# Side-chain replacements in a minibinder against a Capsicum F-box associated protein

A tryptophan on one of the target's strands, beside a pair of methionines, marked the site studied here. The target was an F-box associated domain-containing protein from Capsicum, possibly a single domain of it, and the binder was a 75-residue minibinder. All structures and binding changes were computed by a predictive model, and none was measured.

Target sequence: MFTFDSSKNDYKAVMFMYDTYSPDRRKFVTVASLKGKKWRLHEFAYEIVSARDGITLHERLHYRVRVKHVWDGYGGHNTVIYFDPISEKFHMLPIPEHGREKNEIAGLGILNECLCMARQEHDRGFEILIIKQDGIKESWTSLFS

Starting binder: MPLLKLVIEGYDDEEDMIDGVKKFEEKVKEKLDKLEEDITEEEKEEILEFLKEIVWPFFKDGPPKKMLIELIFKV

In silico complex, binder last:
């Protein structure tokens, strides 16, 4: 039996799994700690829009997602979540409103060690926003619109 | 910073459970072997076996259509 030393660094895994043969099309996430030899499976409310576009910044994993609870309307609601490996929890990143109910986040990036996003405006327009203070909605600043 | 990011999709519906786990193992091992981080071979094998334990319940009813795996250092 191999026993982990709690004084050593741990490795964590976040695994998103899509159950395509379920009538409900349920989504799951597993958060696992290798040193503790434990893992938890949770049903996951979000759909990751592009797994390859995930952004790591300040030790947090950021993902652009669609929310399943978008009303009876046909348009999806895009938002950003992040995973905090210390708390092992997901958080919704506050996104500034701009007067329309539905916005399409076209992408995420890093600029000057800050998270930035491109957001579609009126089909042909877009704006670039950067968050100056992590998790502070009011610190989003428009760089280009 | 993620140590490994792996996207697996396109499993054949007719693929049996053993072949699905084998493909998962091969893809994870390939990614682990290409890591430039200072990770021991013992740690790589332990990571692989742990991930296999986690995914096994999903493969016994047929492999999932899509998986995203992020492996990160603890900070």
């Amino acid at each position: 039996m191999f026993t982990f030393d709690s004084s050593k660094n741990d490795y964590k895994a976040v695994m998103f799994m899509y159950d395509t043969y379920s009538p409900d099309r349920r989504k799951f996430v597993t958060v696992a700690s290798l040193k503790g030899k434990k893992w938890r499976l949770h049903e996951f409310a979000y759909e990751i829009v592009s797994a390859r576009d995930g952004i790591t910044l300040h030790e947090r994993l950021h993902y652009r997602v669609r929310v399943k609870h978008v009303w009876d309307g046909y348009g999806g609601h895009n938002t950003v979540i992040y995973f905090d490996p210390i708390s092992e929890k997901f958080h919704m990143l506050p996104i500034p409103e701009h007067g329309r109910e539905k916005n399409e986040i076209a992408g995420l990036g890093i600029l000057n060690e800050c998270l930035c996003m491109a957001r579609q405006e009126h089909d042909r327009g877009f704006e670039i926003l950067i968050i100056k203070q992590d998790g502070i909605k009011e610190s989003w600043t428009s760089l280009f619109s | 910073m993620p140590l490994l990011k792996l996207v697996i999709e396109g499993y054949d519906d007719e693929e049996d459970m053993i072949d699905g786990v084998k493909k998962f193992e091969e893809k994870v091992k390939e990614k682990l072997d290409k890591l430039e981080e200072d990770i021991t071979e013992e740690e790589k094998e332990e990571i692989l076996e742990f991930l296999k334990e986690i995914v096994w319940p999903f493969f016994k009813d047929g492999p999932p259509k899509k998986m995203l795996i992020e492996l990160i250092f603890k900070v």

The binder's second helix initially lay across target Trp39, Met15 and Leu34, while its second strand paired with the target strand running from Asp10 to Tyr18. Below, residues belong to the binder unless marked as the target's.

## 1. Phe50Asn and Phe58Tyr

The predicted verdict on this mutant was an impaired binder. On the second helix, Phe50 had covered a target patch including Ala32, Leu34, Lys37 and Trp39. Asparagine hydrogen-bonded to the backbone of target Leu34 but left much of that patch, while Tyr58 kept the old contacts. Lost nonpolar coverage was a plausible cause, and neither replacement was kept.

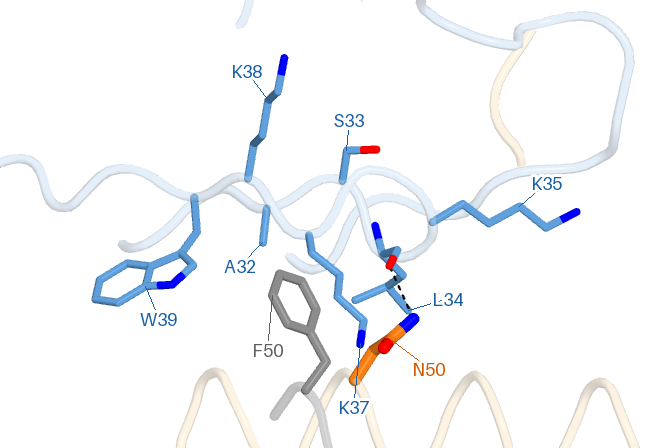
Phe50Asn, with the old side chain gray, the new one orange, and target residues including Leu34, Lys37 and Trp39 blue. The close-ups each come from a single predicted structure, whose polar contacts are dashed; the text follows the consensus of the predictions, so the two can differ.

## 2. Val7Leu and Phe24Trp

This mutant probably bound worse, according to the prediction, and was dropped. Val7, on the first strand, had grazed target Ala51, whereas leucine found no lasting contact. Position 24, on the first helix, stayed off the interface. Glu37 took over target Tyr11 from Glu43, but the contacts did not clearly explain the decline.

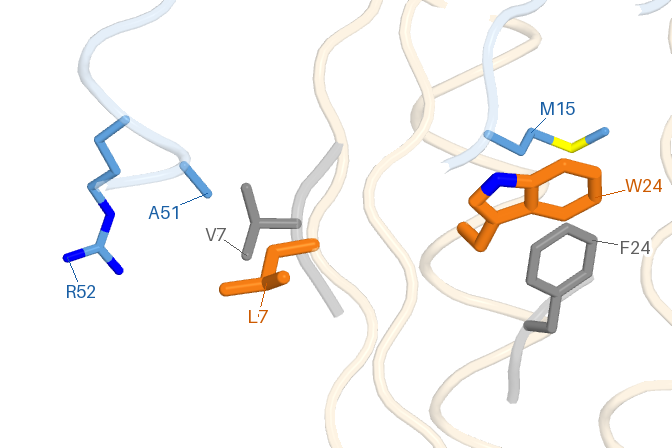
Val7Leu and Phe24Trp, shown with target Met15, Ala51 and Arg52.

## 3. Phe58His and Ile69Lys

Under these replacements, predicted affinity went down, so the starting design stood. Phe58 had rested on target Met17 and Leu41, and Ile69, on the second strand, on target Met15. The mutant could not be placed reliably. Polar side chains may have suited this greasy surface poorly.

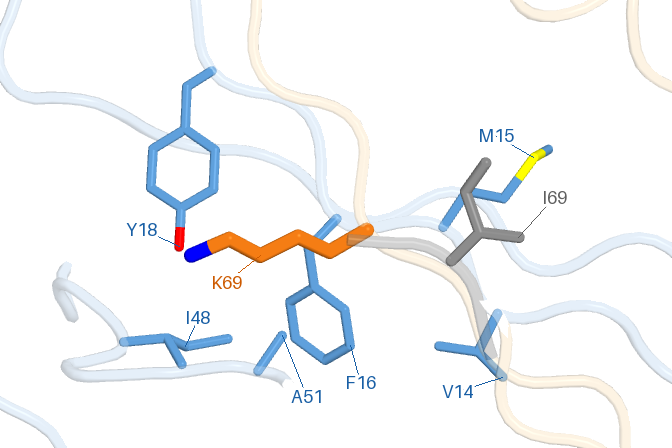
Ile69Lys, shown with target Val14, Met15 and Phe16.

## 4. Glu43Ile and Leu68Lys

The expected effect on affinity was strongly detrimental, and the pair was discarded. Glu43, on the second helix, had hydrogen-bonded to target Tyr11, and Leu68 had lain against target Phe16 and Ala51. No dependable pose emerged. Removing the hydrogen-bonding group or bringing a charge into a nonpolar contact could each have been responsible.

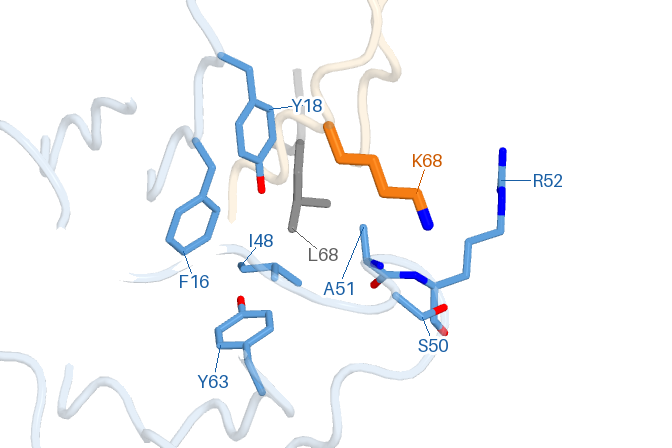
Leu68Lys laid onto the earlier design's pose, with target Phe16, Tyr18 and Ala51.

## 5. Phe24Trp and Glu42Gln

Following these replacements, the modelled complex was about equally stable. Neither helical position held a persistent target contact before or after, and the starting design was retained. Since Phe24Trp was tolerated here, Val7Leu became the likelier cause of the second mutant's decline.

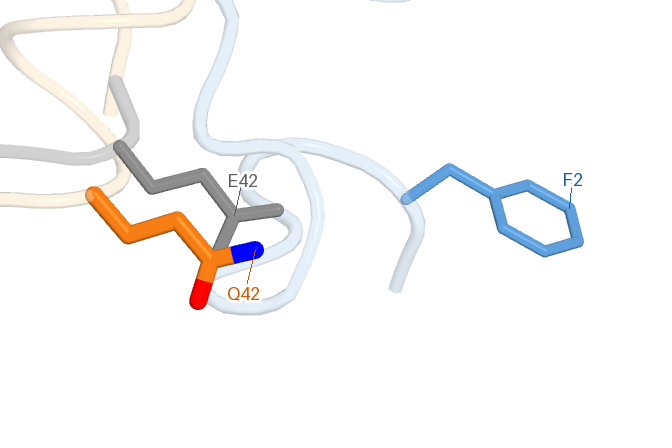
Glu42Gln, shown with target Phe2.

## 6. Glu42Leu and Lys66Phe

This mutant's predicted grip was no tighter or looser than before. Phe66 preserved the backbone pairing and packing with target Tyr18 and also reached target Ala51, while Leu42 stayed clear of the interface. Glu43 lost its packing against target Tyr11, perhaps offsetting the added contact. Neither replacement went forward.

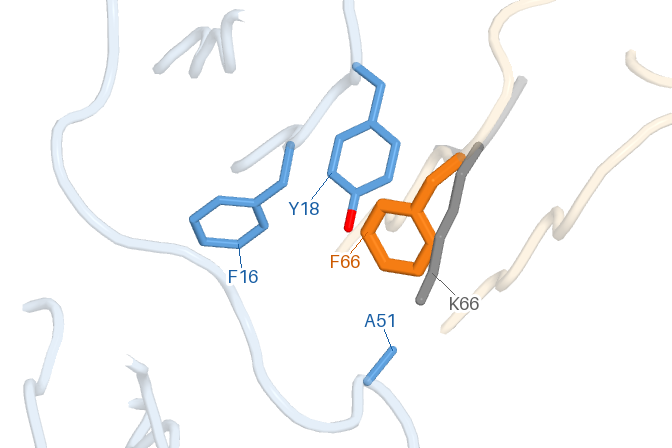
Lys66Phe, shown with target Phe16, Tyr18 and Ala51.

## 7. Glu70Ser and Leu71Ile

The computed verdict was an improved binder, which became the best design so far. Glu70 had paired with the backbone of target Val14 and touched target Leu61 and Tyr63, while Leu71 had hardly engaged. Now Ile71 made that pairing and packed against target Phe16 and Leu61, and Ser70 lay against target Met15.

The backbone bond to target Tyr18 likewise passed from Lys66 to Met67, so the strand's register, meaning which residues pair with which, had slipped by one. Neighbouring side chains on a strand point in opposite directions, so such a slip changes the surface each one meets. A beta-branched isoleucine plausibly suited the nonpolar face better than glutamate had, although neither replacement was tested alone.

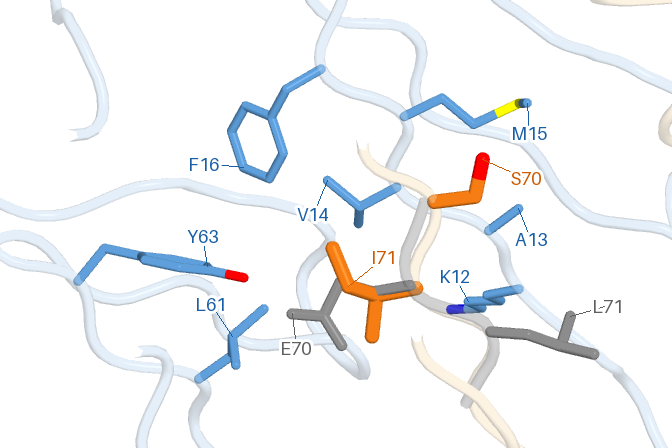
Leu71Ile and Glu70Ser, shown with target Val14, Met15, Phe16 and Leu61.

## 8. Phe50Glu and Lys65Ser

This mutant was predicted to bind far worse than the best design so far and was set aside. Phe50 had covered the patch around target Trp39, and the loop residue Lys65 had touched target Tyr21. The new pose was too uncertain to interpret. As with asparagine earlier, a polar group at position 50 probably could not stand in for the ring.

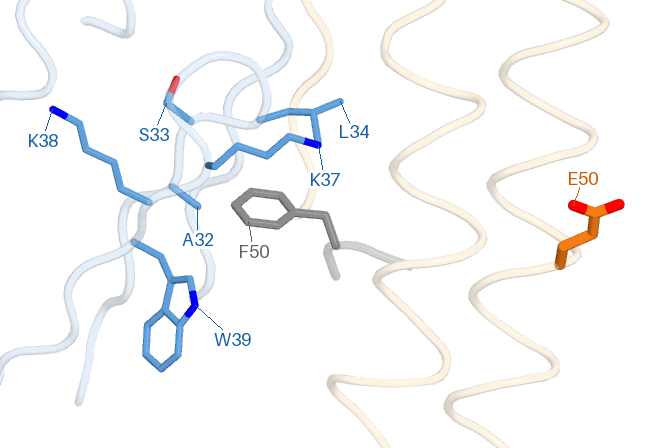
Phe50Glu laid onto the earlier design's pose, with target Leu34, Lys37 and Trp39.

## 9. Glu43Leu and Ile54Phe

Under this pair, computed affinity fell sharply, and neither was kept. Ile54 had sat against target Met15, Thr30 and Trp39, where a phenyl ring may have been too bulky. Leucine also could not supply the side-chain hydrogen bond from position 43 to target Tyr11. Without a trustworthy pose, both explanations remained tentative.

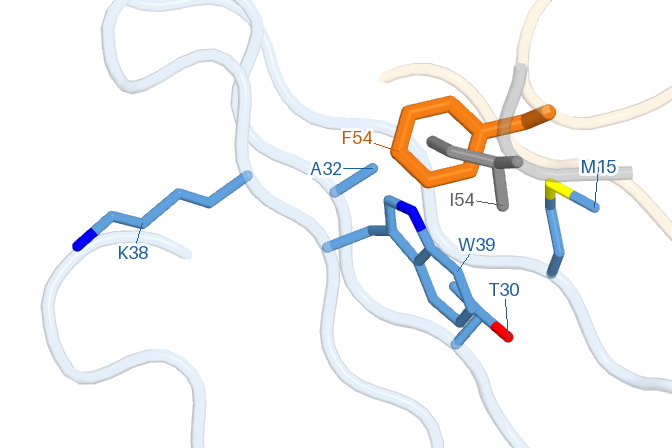
Ile54Phe, shown with target Met15, Thr30 and Trp39.

## 10. Phe58Ile and Lys74Gln

The predicted effect on affinity was severely detrimental, and the mutant was dropped. Ile58 still met target Met17, but Gln74 gave up the packing that lysine had made against target Asn9 and Tyr11. Phe50 left target Trp39, and the backbone bond to target Tyr18 reverted to Lys66, suggesting that both helix and strand had been unsettled.

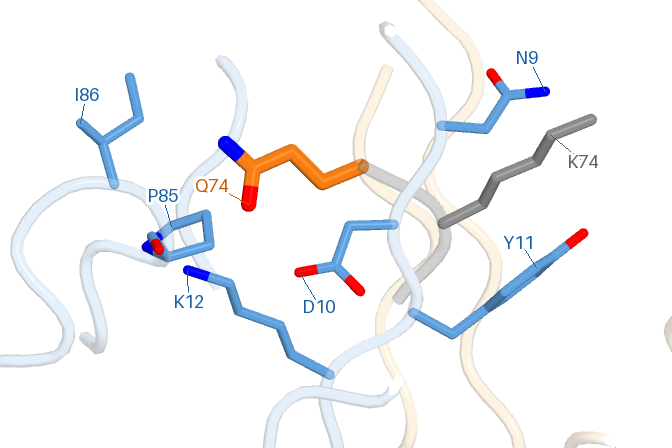
Lys74Gln, shown with target Asn9, Asp10 and Tyr11.

## 11. Ser70Asn and Ile72Val

Following these replacements, the modelled complex was more stable, and both entered the best design so far. Asn70 lay against target Met15 as serine had. Ile72 had packed against target Ala13, which the smaller valine only brushed. No new contact accounted for the gain.

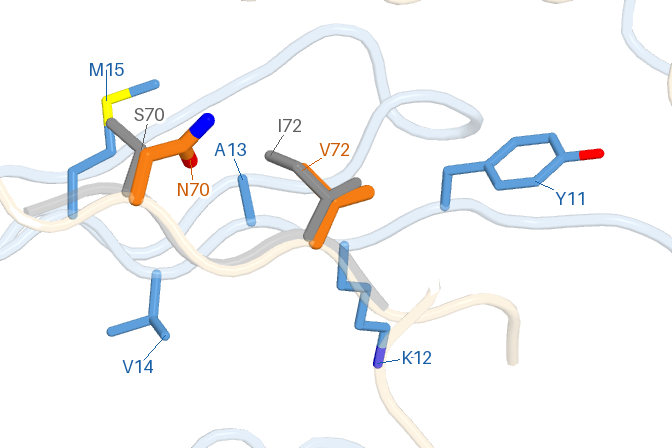
Ser70Asn and Ile72Val, shown with target Tyr11, Ala13 and Met15.

## 12. Glu46Gln and Val72Asn

This mutant's computed grip was far looser than before, so it was not kept. The pose shifted, and helix position 46 moved from target Leu34 to target Phe2. Asn72 paired with the backbone of target Lys12, as position 72 had at the start, and Met67 lost target Tyr18. The newer strand register appeared to have been disrupted.

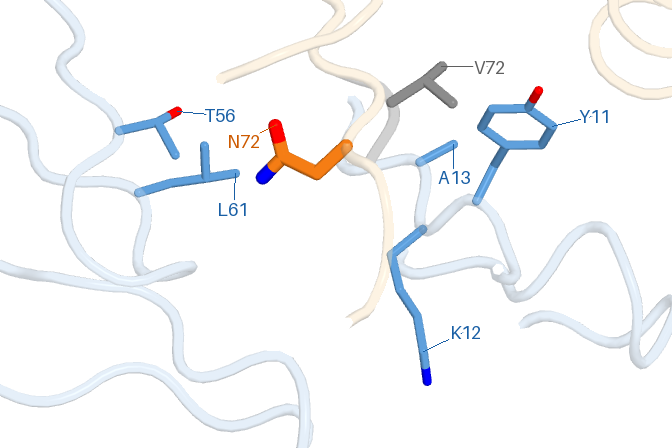
Val72Asn, shown with target Lys12, Ala13 and Leu61.

## 13. Glu42Gln and Met67Glu

The predicted verdict was a greatly impaired binder, and the pair was discarded. Met67 had both paired with and packed against target Tyr18, whereas glutamate only skimmed target Phe16 and Met17. Phe50 also lost target Lys37 and Trp39. Gln42 made no lasting contact and had been tolerated earlier, which pointed to the charged residue at position 67.

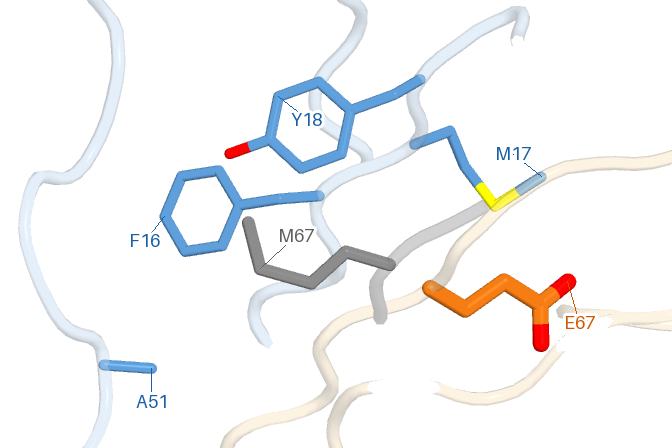
Met67Glu, shown with target Phe16, Met17 and Tyr18.

## 14. Glu43Asp and Glu46Lys

As modelled, this mutant probably bound worse, and it went no further. Asp43 preserved the hydrogen bond and packing with target Tyr11. Lys46 largely withdrew from target Leu34, and Met67 lost its backbone bond to target Tyr18. A positive charge near target Lys37 may have been unwelcome, though the shorter Asp43 could also have contributed.

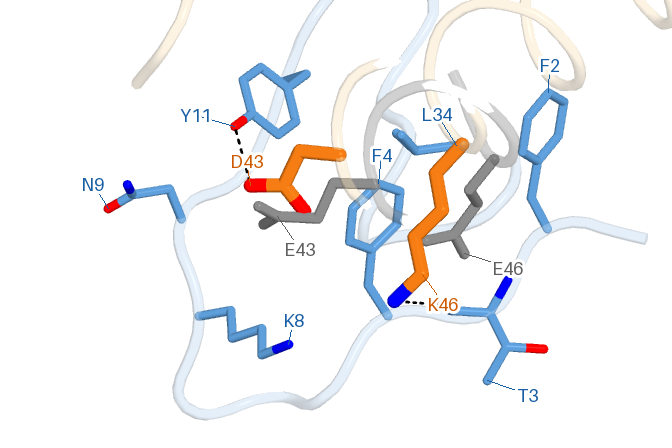
Glu46Lys and Glu43Asp, shown with target Phe2, Tyr11 and Leu34.

## 15. Met1Ser and Ile47Leu

Under these replacements, predicted affinity went up, making this the best design so far. Met1 had scarcely reached the target, whereas Ser1 made a backbone hydrogen bond to target Glu59. On the second helix, position 47 switched from target Tyr11 to target Leu34, and the backbone of Asp38 gained a hydrogen bond to target Tyr11. Better seating of the helix, the terminus or both could have explained the gain.

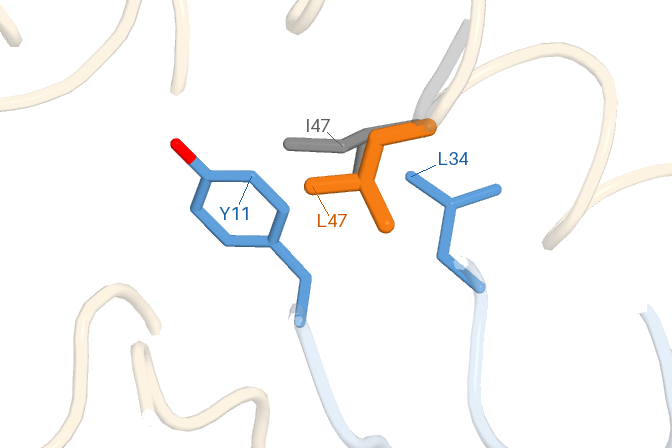
Ile47Leu, shown with target Tyr11 and Leu34.

## 16. Glu53Arg and Phe73Trp

The expected effect on affinity was detrimental, and neither was retained. Helix position 53 only grazed target Trp39 with either side chain. Trp73 kept the backbone bond to target Lys12 and the packing against target Leu61, Phe83 and Pro85, and added target Val14. Asp38 lost its bond to target Tyr11, but the local contacts offered no clear explanation.

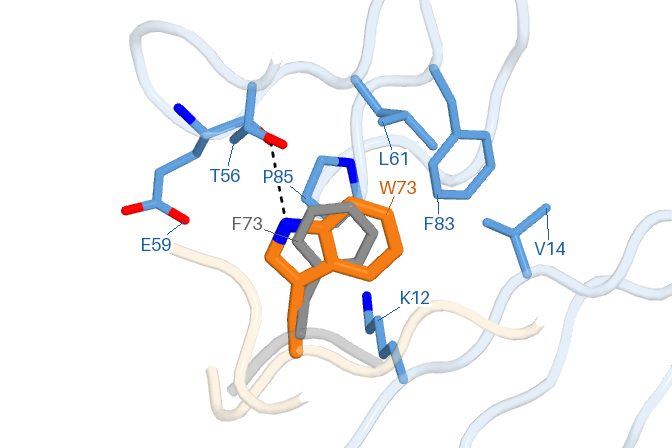
Phe73Trp, shown with target Val14, Leu61, Phe83 and Pro85.

## 17. Leu51Tyr and Leu68Phe

Following this pair, the computed complex was much less stable, and the mutant was dropped. Both leucines had touched target Met15, one from the helix and one from the strand. Tyr51 lost that contact, and Phe68 kept it but lost target Met17. Pro2, Leu3 and Val7 also lost contacts, suggesting that crowding by the rings had displaced other parts of the binder.

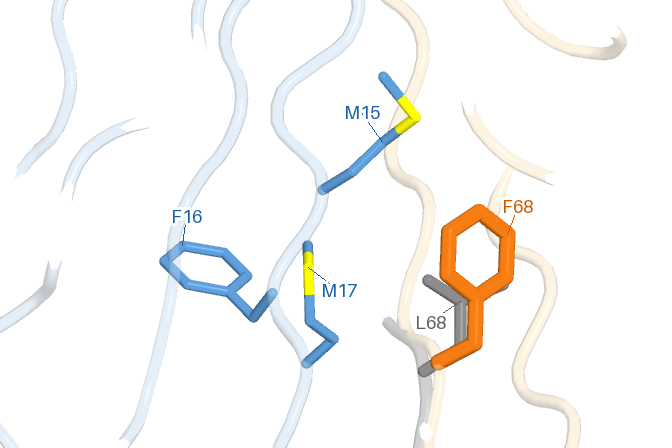
Leu68Phe, shown with target Met15, Phe16 and Met17.

## 18. Lys5Tyr and Val75His

This mutant's predicted grip was far looser than before, and it was not kept. On the first strand, Tyr5 retained the hydrogen bond to the backbone of target Gly54 and added packing. His75, however, lost valine's backbone pairing with target Asp10 and its contact with target Lys12. Leu68 resumed its original pairing with target Phe16, so the strand may have frayed and slipped back.

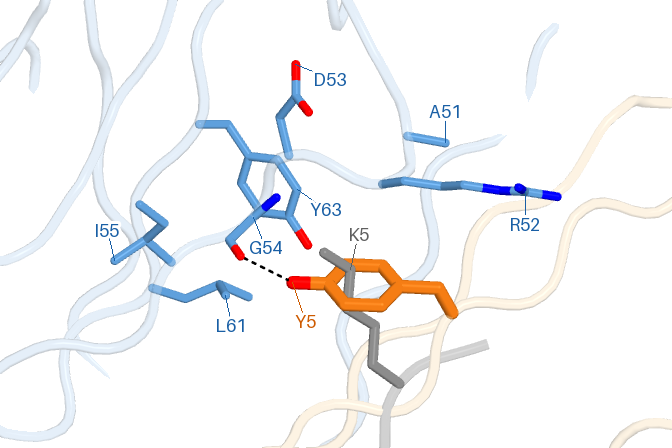
Lys5Tyr, shown with target Ala51, Arg52 and Gly54.

## The resulting design

The overall best was mutant 15, predicted to bind far better than the start, with a confidently modelled interface. It carried Met1Ser, Ile47Leu, Glu70Asn (by way of serine), Leu71Ile and Ile72Val.

Final binder: SPLLKLVIEGYDDEEDMIDGVKKFEEKVKEKLDKLEEDITEEEKEELLEFLKEIVWPFFKDGPPKKMLINIVFKV

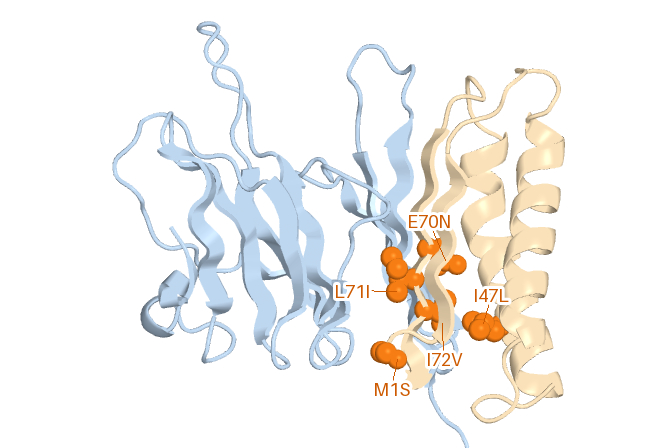
The whole final complex, with the target pale blue, the binder pale orange and side chains that differ from the start as orange spheres.

## What this target wanted from a binder

The predictions favored a strand whose residues 67, 69, 71, 73 and 75 paired with target Tyr18, Phe16, Val14, Lys12 and Asp10, respectively. All five were nonpolar: methionine, two isoleucines, phenylalanine and valine. On the opposite face, Asn70 and Val72 were preferred as a pair.

Along the helix, they favored Phe50 against target Trp39 and Leu34, Phe58 against target Met17, and aliphatic side chains at 51 and 54 joining Leu68 around target Met15. The best design also held Glu43 at target Tyr11, a salt bridge from Glu46 to target Lys37, and Leu47 together with Ser1. Positions 24 and 42 appeared tolerant.

Because replacements came in pairs, individual liabilities remained inferences. The predictions argued against polar residues at 50, charges at strand positions 67 to 69, larger rings at 51, 54, 68 or 73, and changes that drew the strand back toward its starting register.